Q: The target is a putative toxin-antitoxin system toxin component, PIN family, from Bacteria candidate phyla.

Target sequence: MLKIVIDTNVFVSATITEKGKPAQILKAWREKKLEVIISPEILKEIGQVVFRHKIKKISFWTEKERYQFIEDLARICILTSGSLQLKQAVKHTQDHKFLIAAIEGKADYVVTGDRHLRDLGAYKGIKIVSANEFLQILETKRRTR

Starting minibinder: MEYFFSLMKKNAKEVSSDDEKKRFVFIFFLILKKLIKQTGKNSEKLKKRFIKIVEENLGDIFEYVKFLKQ

Computed backbone of the complex, before any changes:
């Protein structure tokens, strides 16, 4: 089963557009076709972003649904410590948390739209892909089974 | 575990509104419960430490902690 780390912005996009590519990735997760890896710092950031004022205005989720989503992530996802230290991985150190979780959790992919992470292409054997690229990978693996 | 509490203390200084404090306690308590389950460490000692940090940094939010004890 594929293990992935998902960028916070992908989760946010899923709260806005029900049929977009981010929502399709979350659907695959709920159907147990992949595992998601998080860390405390990642979960904290997701909680902050999901409750931002401007996200609340354009999201189709209720406040109760947002709390339930956070609780589901904590219950279901693979939680890593986030304590690994990275040296000189990327220019923006706030992106380190996704690479740290991916290494600690032995992820196959990091799914992100962030150009700084995507410019790496891969890090320590972990491939860094967009949501669209990941869905194509997921579809290809289903067809070859 | 020391990294978790260090992270918690750092982030507690970033919240100010009652809604932000509630979300902070909710999220970090979920993380603590998951870490306790994964490590098998003494939950009572760690929960007491969590509550102490909340009280020192966020004020009296005891009603919110009661909400999360389930």
């Amino acid at each position: 089963m594929l293990k992935i780390v998902i960028d916070t912005n992908v989760f946010v996009s899923a709260t806005i557009t029900e049929k977009g590519k981010p929502a399709q990735i979350l659907k695959a997760w709920r159907e147990k076709k992949l595992e998601v890896i998080i860390s405390p710092e990642i979960l904290k950031e997701i909680g902050q972003v999901v409750f931002r004022h401007k996200i609340k205005k354009i999201s189709f989720w209720t406040e109760k649904e947002r709390y339930q989503f956070i609780e589901d992530l904590a219950r279901i996802c693979i939680l890593t410590s986030g304590s690994l230290q990275l040296k000189q991985a990327v220019k923006h150190t706030q992106d380190h948390k996704f690479l740290i979780a991916a290494i600690e959790g032995k992820a196959d992919y990091v799914v992100t739209g962030d150009r700084h992470l995507r410019d790496l292409g891969a890090y320590k054997g972990i491939k860094i892909v967009s949501a669209n690229e990941f869905l194509q990978i997921l579809e290809t693996k289903r067809r070859t089974r | 575990m020391e990294y978790f509490f260090s992270l918690m203390k750092k982030n507690a200084k970033e919240v100010s509104s009652d809604d932000e404090k509630k979300r902070f306690v909710f999220i970090f308590f979920l993380i603590l419960k998951k870490l306790i389950k994964q490590t098998g460490k003494n939950s009572e000692k760690l929960k007491k430490r969590f509550i102490k940090i909340v009280e020192e940094n966020l004020g009296d939010i005891f009603e919110y902690v009661k909400f999360l004890k389930q």

All structures and binding effects here are computed predictions, not laboratory measurements.

The first round pairs N11V with F26I. What happens?

A: The binder's Asn11, in helix 1, hydrogen-bonds to target Lys44, while Phe26, in helix 2, rests against target Tyr67 and Ile70. Predicted binding is much weaker, with no reliable pose. Valine cannot make that bond and isoleucine lacks a ring, so either could be responsible.

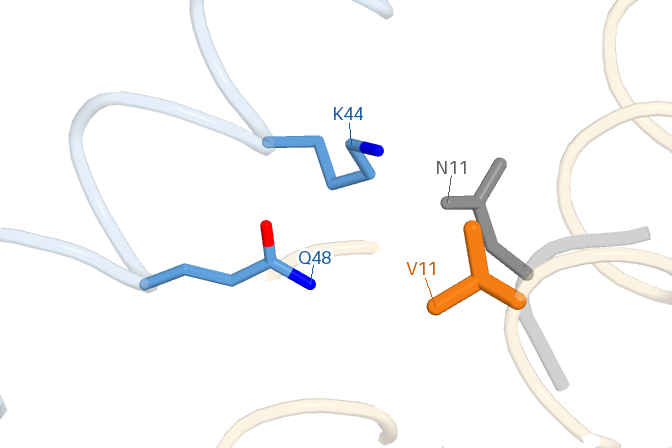
N11V near Lys44 and Gln48, with the old side chain gray, the new one orange and target residues blue. Here and below, any dashes link polar atoms that lie close in one sampled model; some don't hold up in repeat predictions, and the text doesn't count them.

Q: What about I27A with K34F?

A: In helix 2, Ile27 touches target Leu43 and Gly47, and Lys34 hydrogen-bonds to the backbone of target Ala74, Arg75 and Cys77. The pair is far inferior by the score, and its placement is uncertain. Lost nonpolar surface or an ill-fitting ring might explain it.

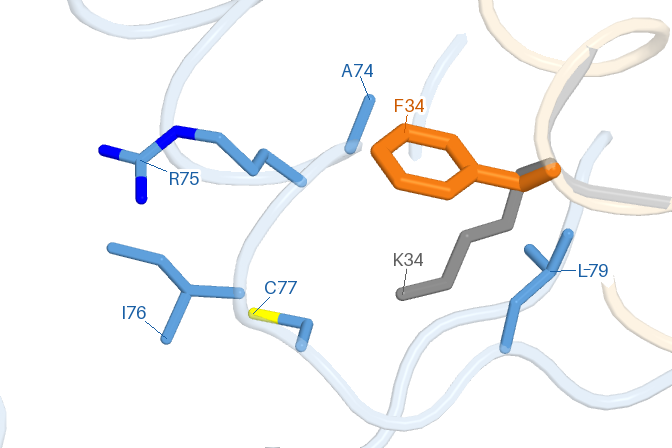
K34F overlaid on the earlier pose, beside target Ala74, Arg75, Cys77 and Leu79.

Q: And I27T with Q38D?

A: Ile27 meets target Leu43 and Gly47; Gln38, further along helix 2, hydrogen-bonds to target Leu79's backbone. Predicted binding is far weaker, without a dependable pose. Threonine brings polarity to a nonpolar contact, and aspartate may be too short to replace glutamine.

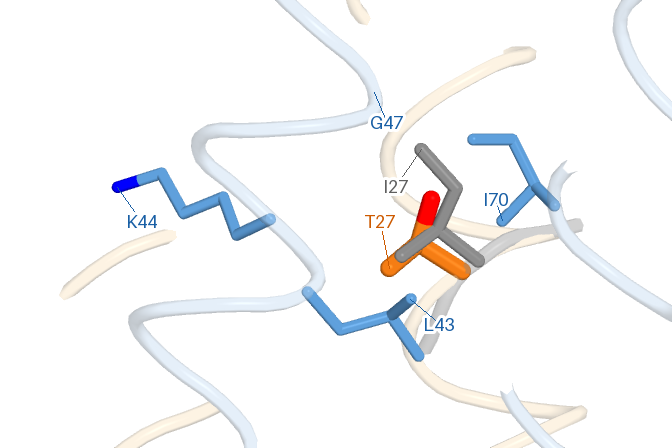
I27T among target Leu43, Lys44, Gly47 and Ile70.

Q: What does K52E do?

A: Lys52, in binder helix 3, has no stable contact with the target. Predicted binding is about the same. Glutamate makes none either, so the charge reversal is probably too remote to matter.

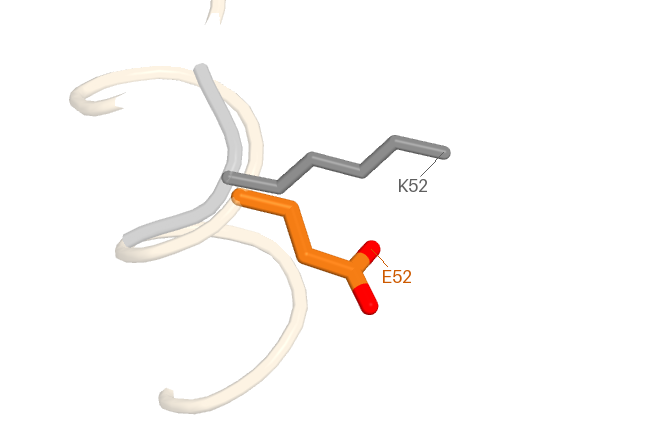
K52E, with no target residue close enough to draw.

Q: And S6A?

A: Ser6, in helix 1, also lacks a lasting target contact. The variant is comparable by the score, and alanine likewise stays out of the interface. The starting design remains the template, the best so far, on which each round builds.

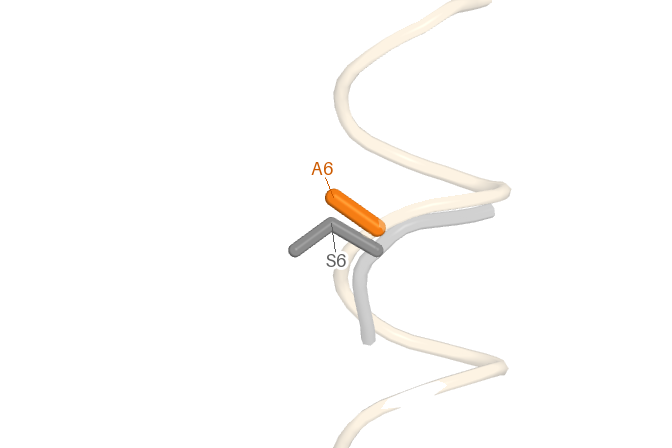
S6A, with no target residue near enough to show.

Q: How do L30F and I31Q fare?

A: In helix 2, Leu30 lies against target Ile70, Glu71 and Ala74, and Ile31 against Pro40 and Leu43. Predicted binding becomes much weaker, and no trustworthy pose emerges. The ring may crowd its site, or glutamine may suit its nonpolar neighbours poorly.

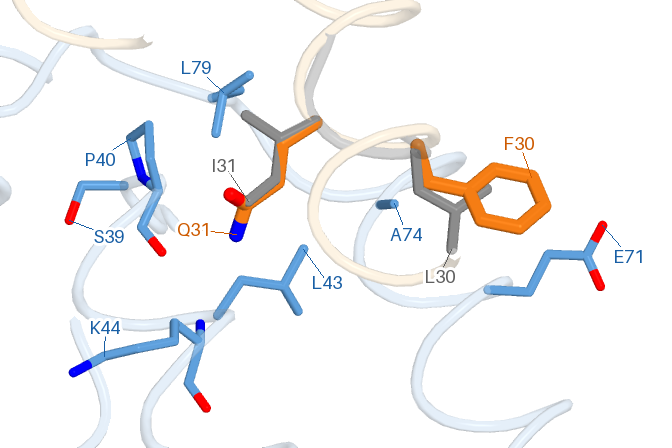
L30F and I31Q overlaid on the earlier pose, near target Pro40, Leu43, Glu71 and Ala74.

Q: What comes of R23H with L68I?

A: Arg23, in helix 2, leans on target Phe51 and Tyr67; Leu68, in helix 4, has no steady target contact. This design is superior by the score and becomes the template. His23 keeps both partners, the binder's Phe26 and Ile27 now reach Phe51, and its Phe67 meets target Tyr67. A compact ring may let these aromatics fit closer, though L68I could contribute indirectly.

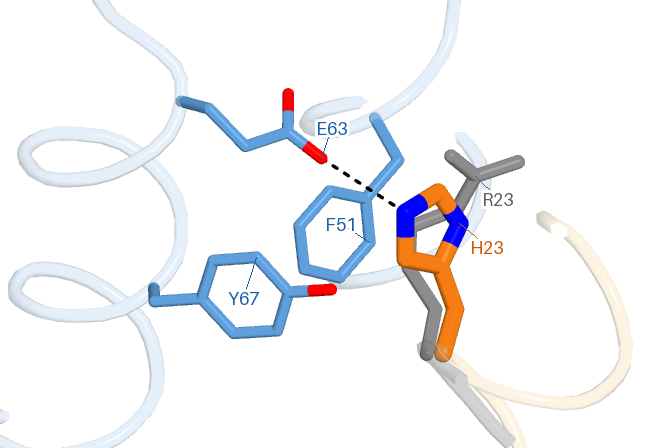
R23H beside target Phe51, Glu63 and Tyr67.

Q: Next, I27V with Q70R?

A: Ile27 now touches target Leu43, Gly47 and Phe51, while the binder's Gln70, at its tail, holds no target contact. Predicted binding hardly changes, so the template stays. Val27 keeps only Leu43, and Arg70 forms a salt bridge with target Glu71. A loss and a gain may cancel, or both may be minor.

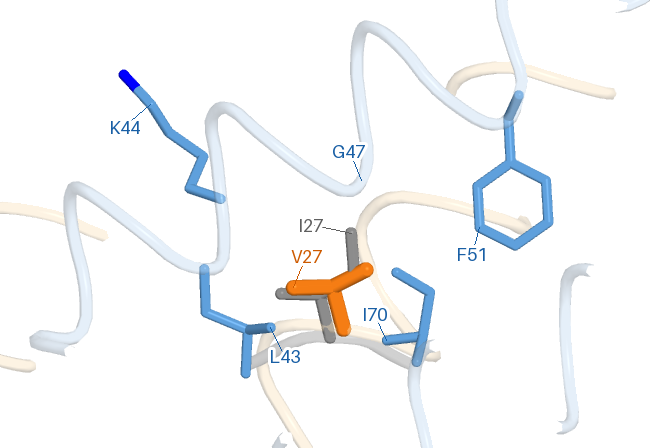
I27V near target Leu43, Gly47, Phe51 and Ile70.

Q: What about I27T alone?

A: Ile27 starts with those same partners, and predicted binding is weaker. Thr27 retains only Leu43. His23 gains a hydrogen bond to target Tyr67, but the binder's Phe26 loses Phe51 and its Phe67 loses Tyr67. This spot seems to prefer a larger, nonpolar side chain.

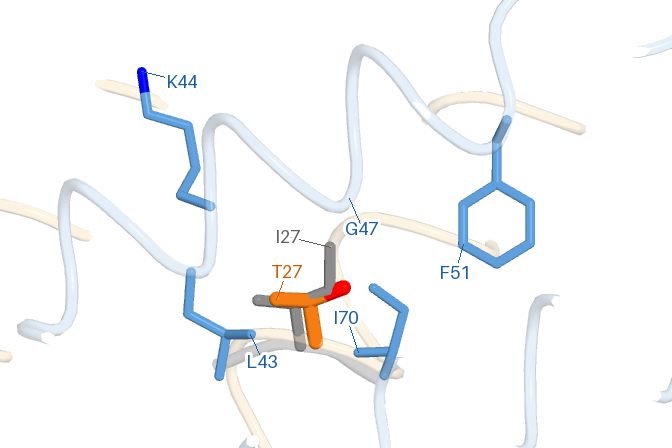
I27T facing target Leu43, Gly47, Phe51 and Ile70.

Q: And H23N together with I27T?

A: His23 sits against target Phe51 and Tyr67, near Ile27's patch. The result is far inferior by the score. Asn23 loses Tyr67, Thr27 again keeps only Leu43, and the binder's Tyr3 loses a hydrogen bond to target Glu41. Since I27T alone costs less, removing the histidine ring probably adds to the damage.

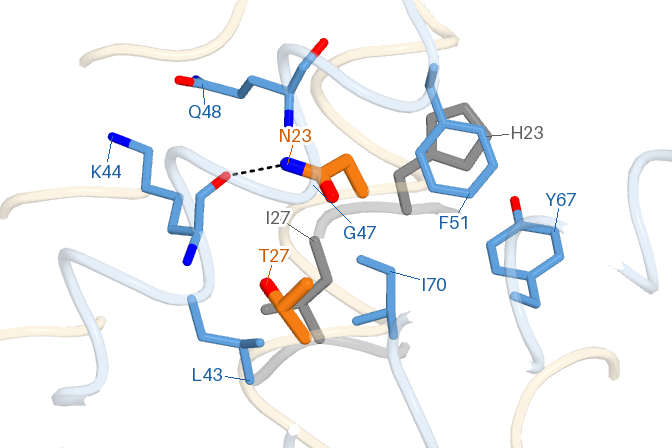
H23N and I27T near target Leu43, Gly47, Phe51 and Tyr67.

Q: How does I31T with K34L turn out?

A: Ile31 covers target Pro40 and Leu43; Lys34 bonds to the target backbone and touches Ala74 and Leu79. Predicted binding is roughly level, and neither substitution is kept. Thr31 retains Pro40, while Leu34 keeps the packing without the hydrogen bonds. Ile27 gains target Lys44 and Ile70, though Phe26 loses Phe51. Those bonds appear dispensable here, perhaps because packing compensates.

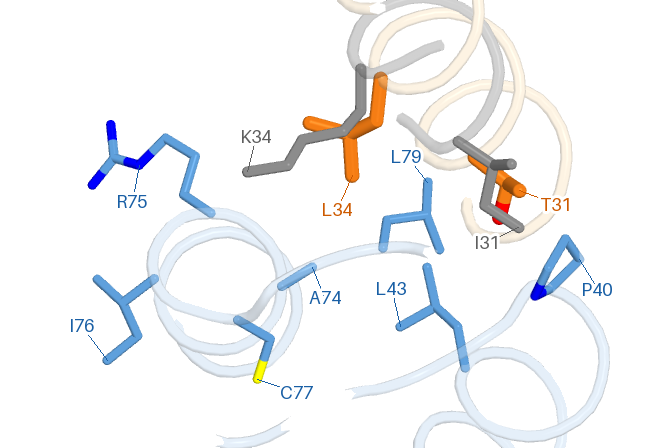
I31T and K34L near target Pro40, Leu43, Ala74 and Leu79.

Q: What about Y3L with Q70H?

A: Tyr3, in helix 1, hydrogen-bonds to target Glu41 and rests on the loop residues Gly82 and Ser83; Gln70 has no stable partner. Predicted binding comes out weaker. Leu3 touches only Ser83, and His70 finds no partner. Losing tyrosine's reach is the likelier cause, though it is not isolated.

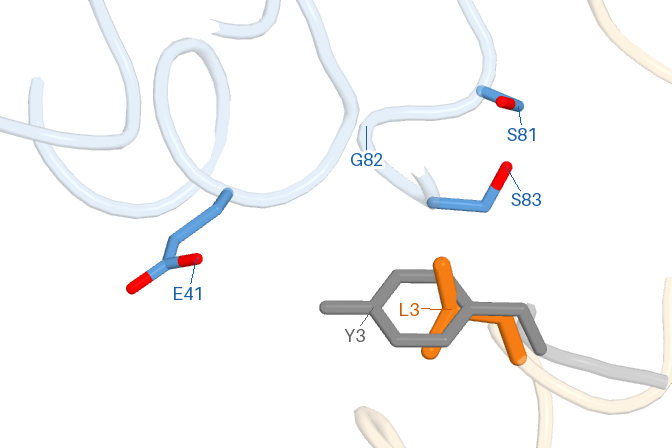
Y3L beside target Glu41, Ser81, Gly82 and Ser83.

Q: And F26W with K34R?

A: Phe26 touches target Phe51, Tyr67, Ile70 and Glu71, and Lys34 bonds to the backbone of Ala74, Arg75 and Cys77. Predicted binding is stronger, making this the template. Trp26 keeps the same partners, and Arg34 bonds to the backbone of Ala74 and Cys77. His23 gains a hydrogen bond to target Tyr67, Ile27 trades Gly47 and Phe51 for Ile70, and Tyr3 loses its bond to Glu41. A broader ring may cover the patch better, and arginine suits backbone carbonyls, but neither can take sole credit.

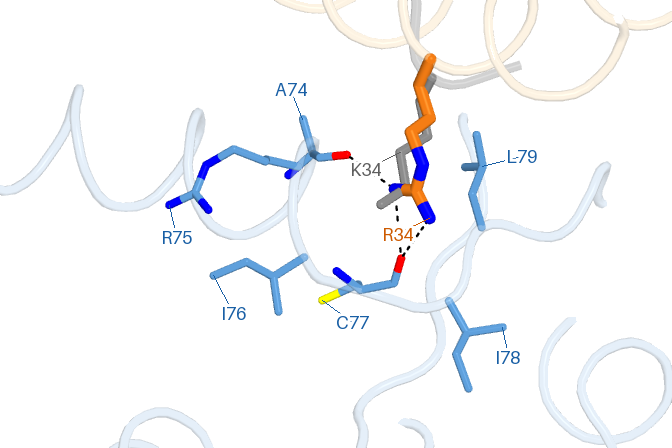
K34R beside target Ala74, Arg75, Cys77 and Leu79.

Q: What happens with Q38F and Q70R?

A: Gln38 now only grazes target Leu79, and Gln70 has no lasting contact. By the score, the pair is far inferior. Neither new residue engages the target steadily, so the earlier Arg70 salt bridge does not recur. The contacts do not explain so large a drop.

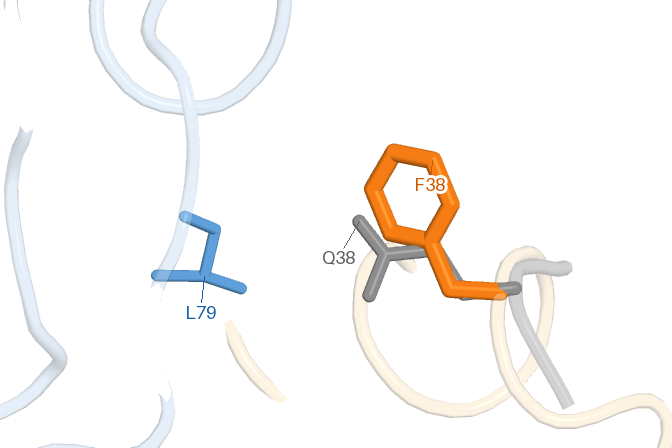
Q38F near target Leu79.

Q: And N11S?

A: Asn11 both hydrogen-bonds to and rests against target Lys44. With serine, predicted binding is stronger, and the substitution joins the template. Ser11 keeps the bond without the packing, and Ile27 regains target Gly47. A smaller polar side chain may let the helices settle more comfortably.

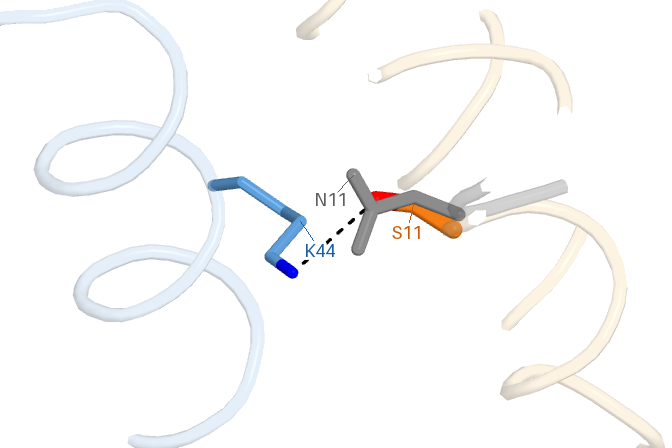
N11S beside target Lys44.

Q: What about L7I with I31R?

A: Leu7, in helix 1, contacts target Pro40 and Glu41, while Ile31 contacts Pro40 and Leu43. Predicted binding is much weaker, with no convincing pose. Arginine may be too long and charged for this patch, though isoleucine's different branching could also interfere.

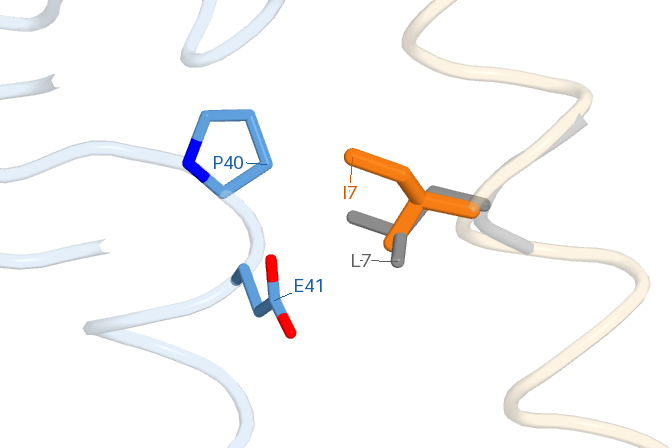
L7I overlaid on the earlier pose, near target Pro40 and Glu41.

Q: How does I27T fare on this template?

A: Ile27 here touches target Leu43, Gly47 and Ile70. The variant is inferior by the score. Thr27 keeps only Leu43, and although Gln38 recovers its bond to target Leu79's backbone, this apparently cannot offset the lost packing.

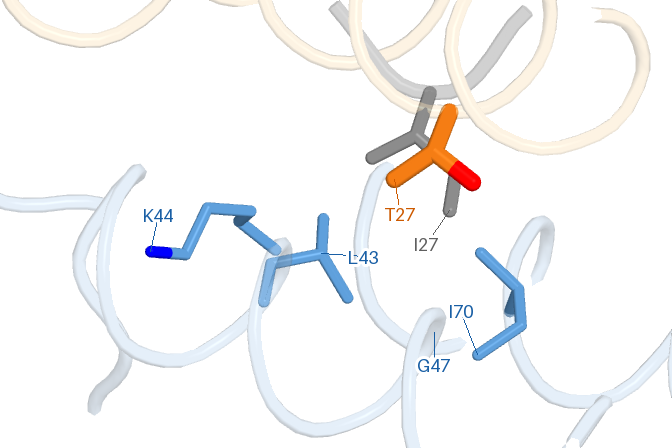
I27T near target Leu43, Lys44, Gly47 and Ile70.

Q: Which design is best overall?

A: The one carrying N11S, R23H, F26W, K34R and L68I. Its predicted binding is far stronger than the starting design's, and its interface is confidently modelled.

Final sequence: MEYFFSLMKKSAKEVSSDDEKKHFVWIFFLILKRLIKQTGKNSEKLKKRFIKIVEENLGDIFEYVKFIKQ

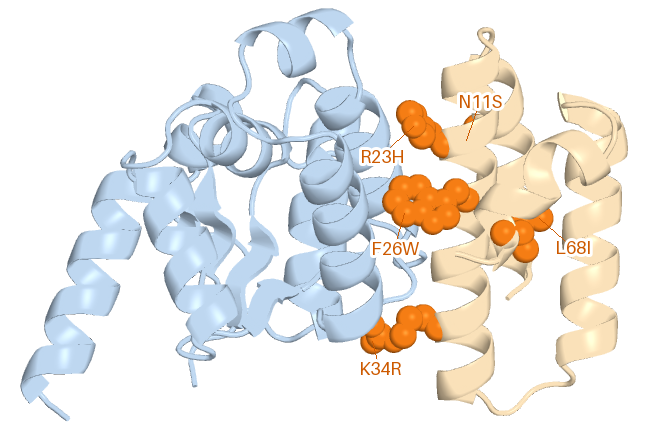
The final complex, with the target pale blue, the binder pale orange and substituted side chains as orange spheres.

Q: What does this target want from a binder?

A: The predictions favor a largely nonpolar face on helix 2. His23 and Trp26 present rings to target Phe51 and Tyr67, and Ile27 reaches Leu43, Gly47 and Ile70. Leu30 covers target Glu71 and Ala74, Ile31 covers Pro40 and Leu43, and Leu35 meets Leu79. Arg34 bonds to the backbone of target Ala74, Arg75 and Cys77, although leucine there is tolerated alongside Thr31.

On helix 1, they favor Tyr3 against the target's loop, Leu7 against Pro40 and Glu41, and a small hydrogen-bonding residue at 11. Ser11 faces target Lys44, which also forms a salt bridge with the binder's Glu14 and touches its Phe28.

The clearest thing to avoid is threonine at binder position 27, with asparagine at 23 apparently compounding the loss. The predictions also discourage valine at 11, isoleucine at 7 or 26, leucine at 3, alanine at 27, phenylalanine at 30, 34 or 38, glutamine or arginine at 31, and aspartate at 38, though each of these appears only in a pair.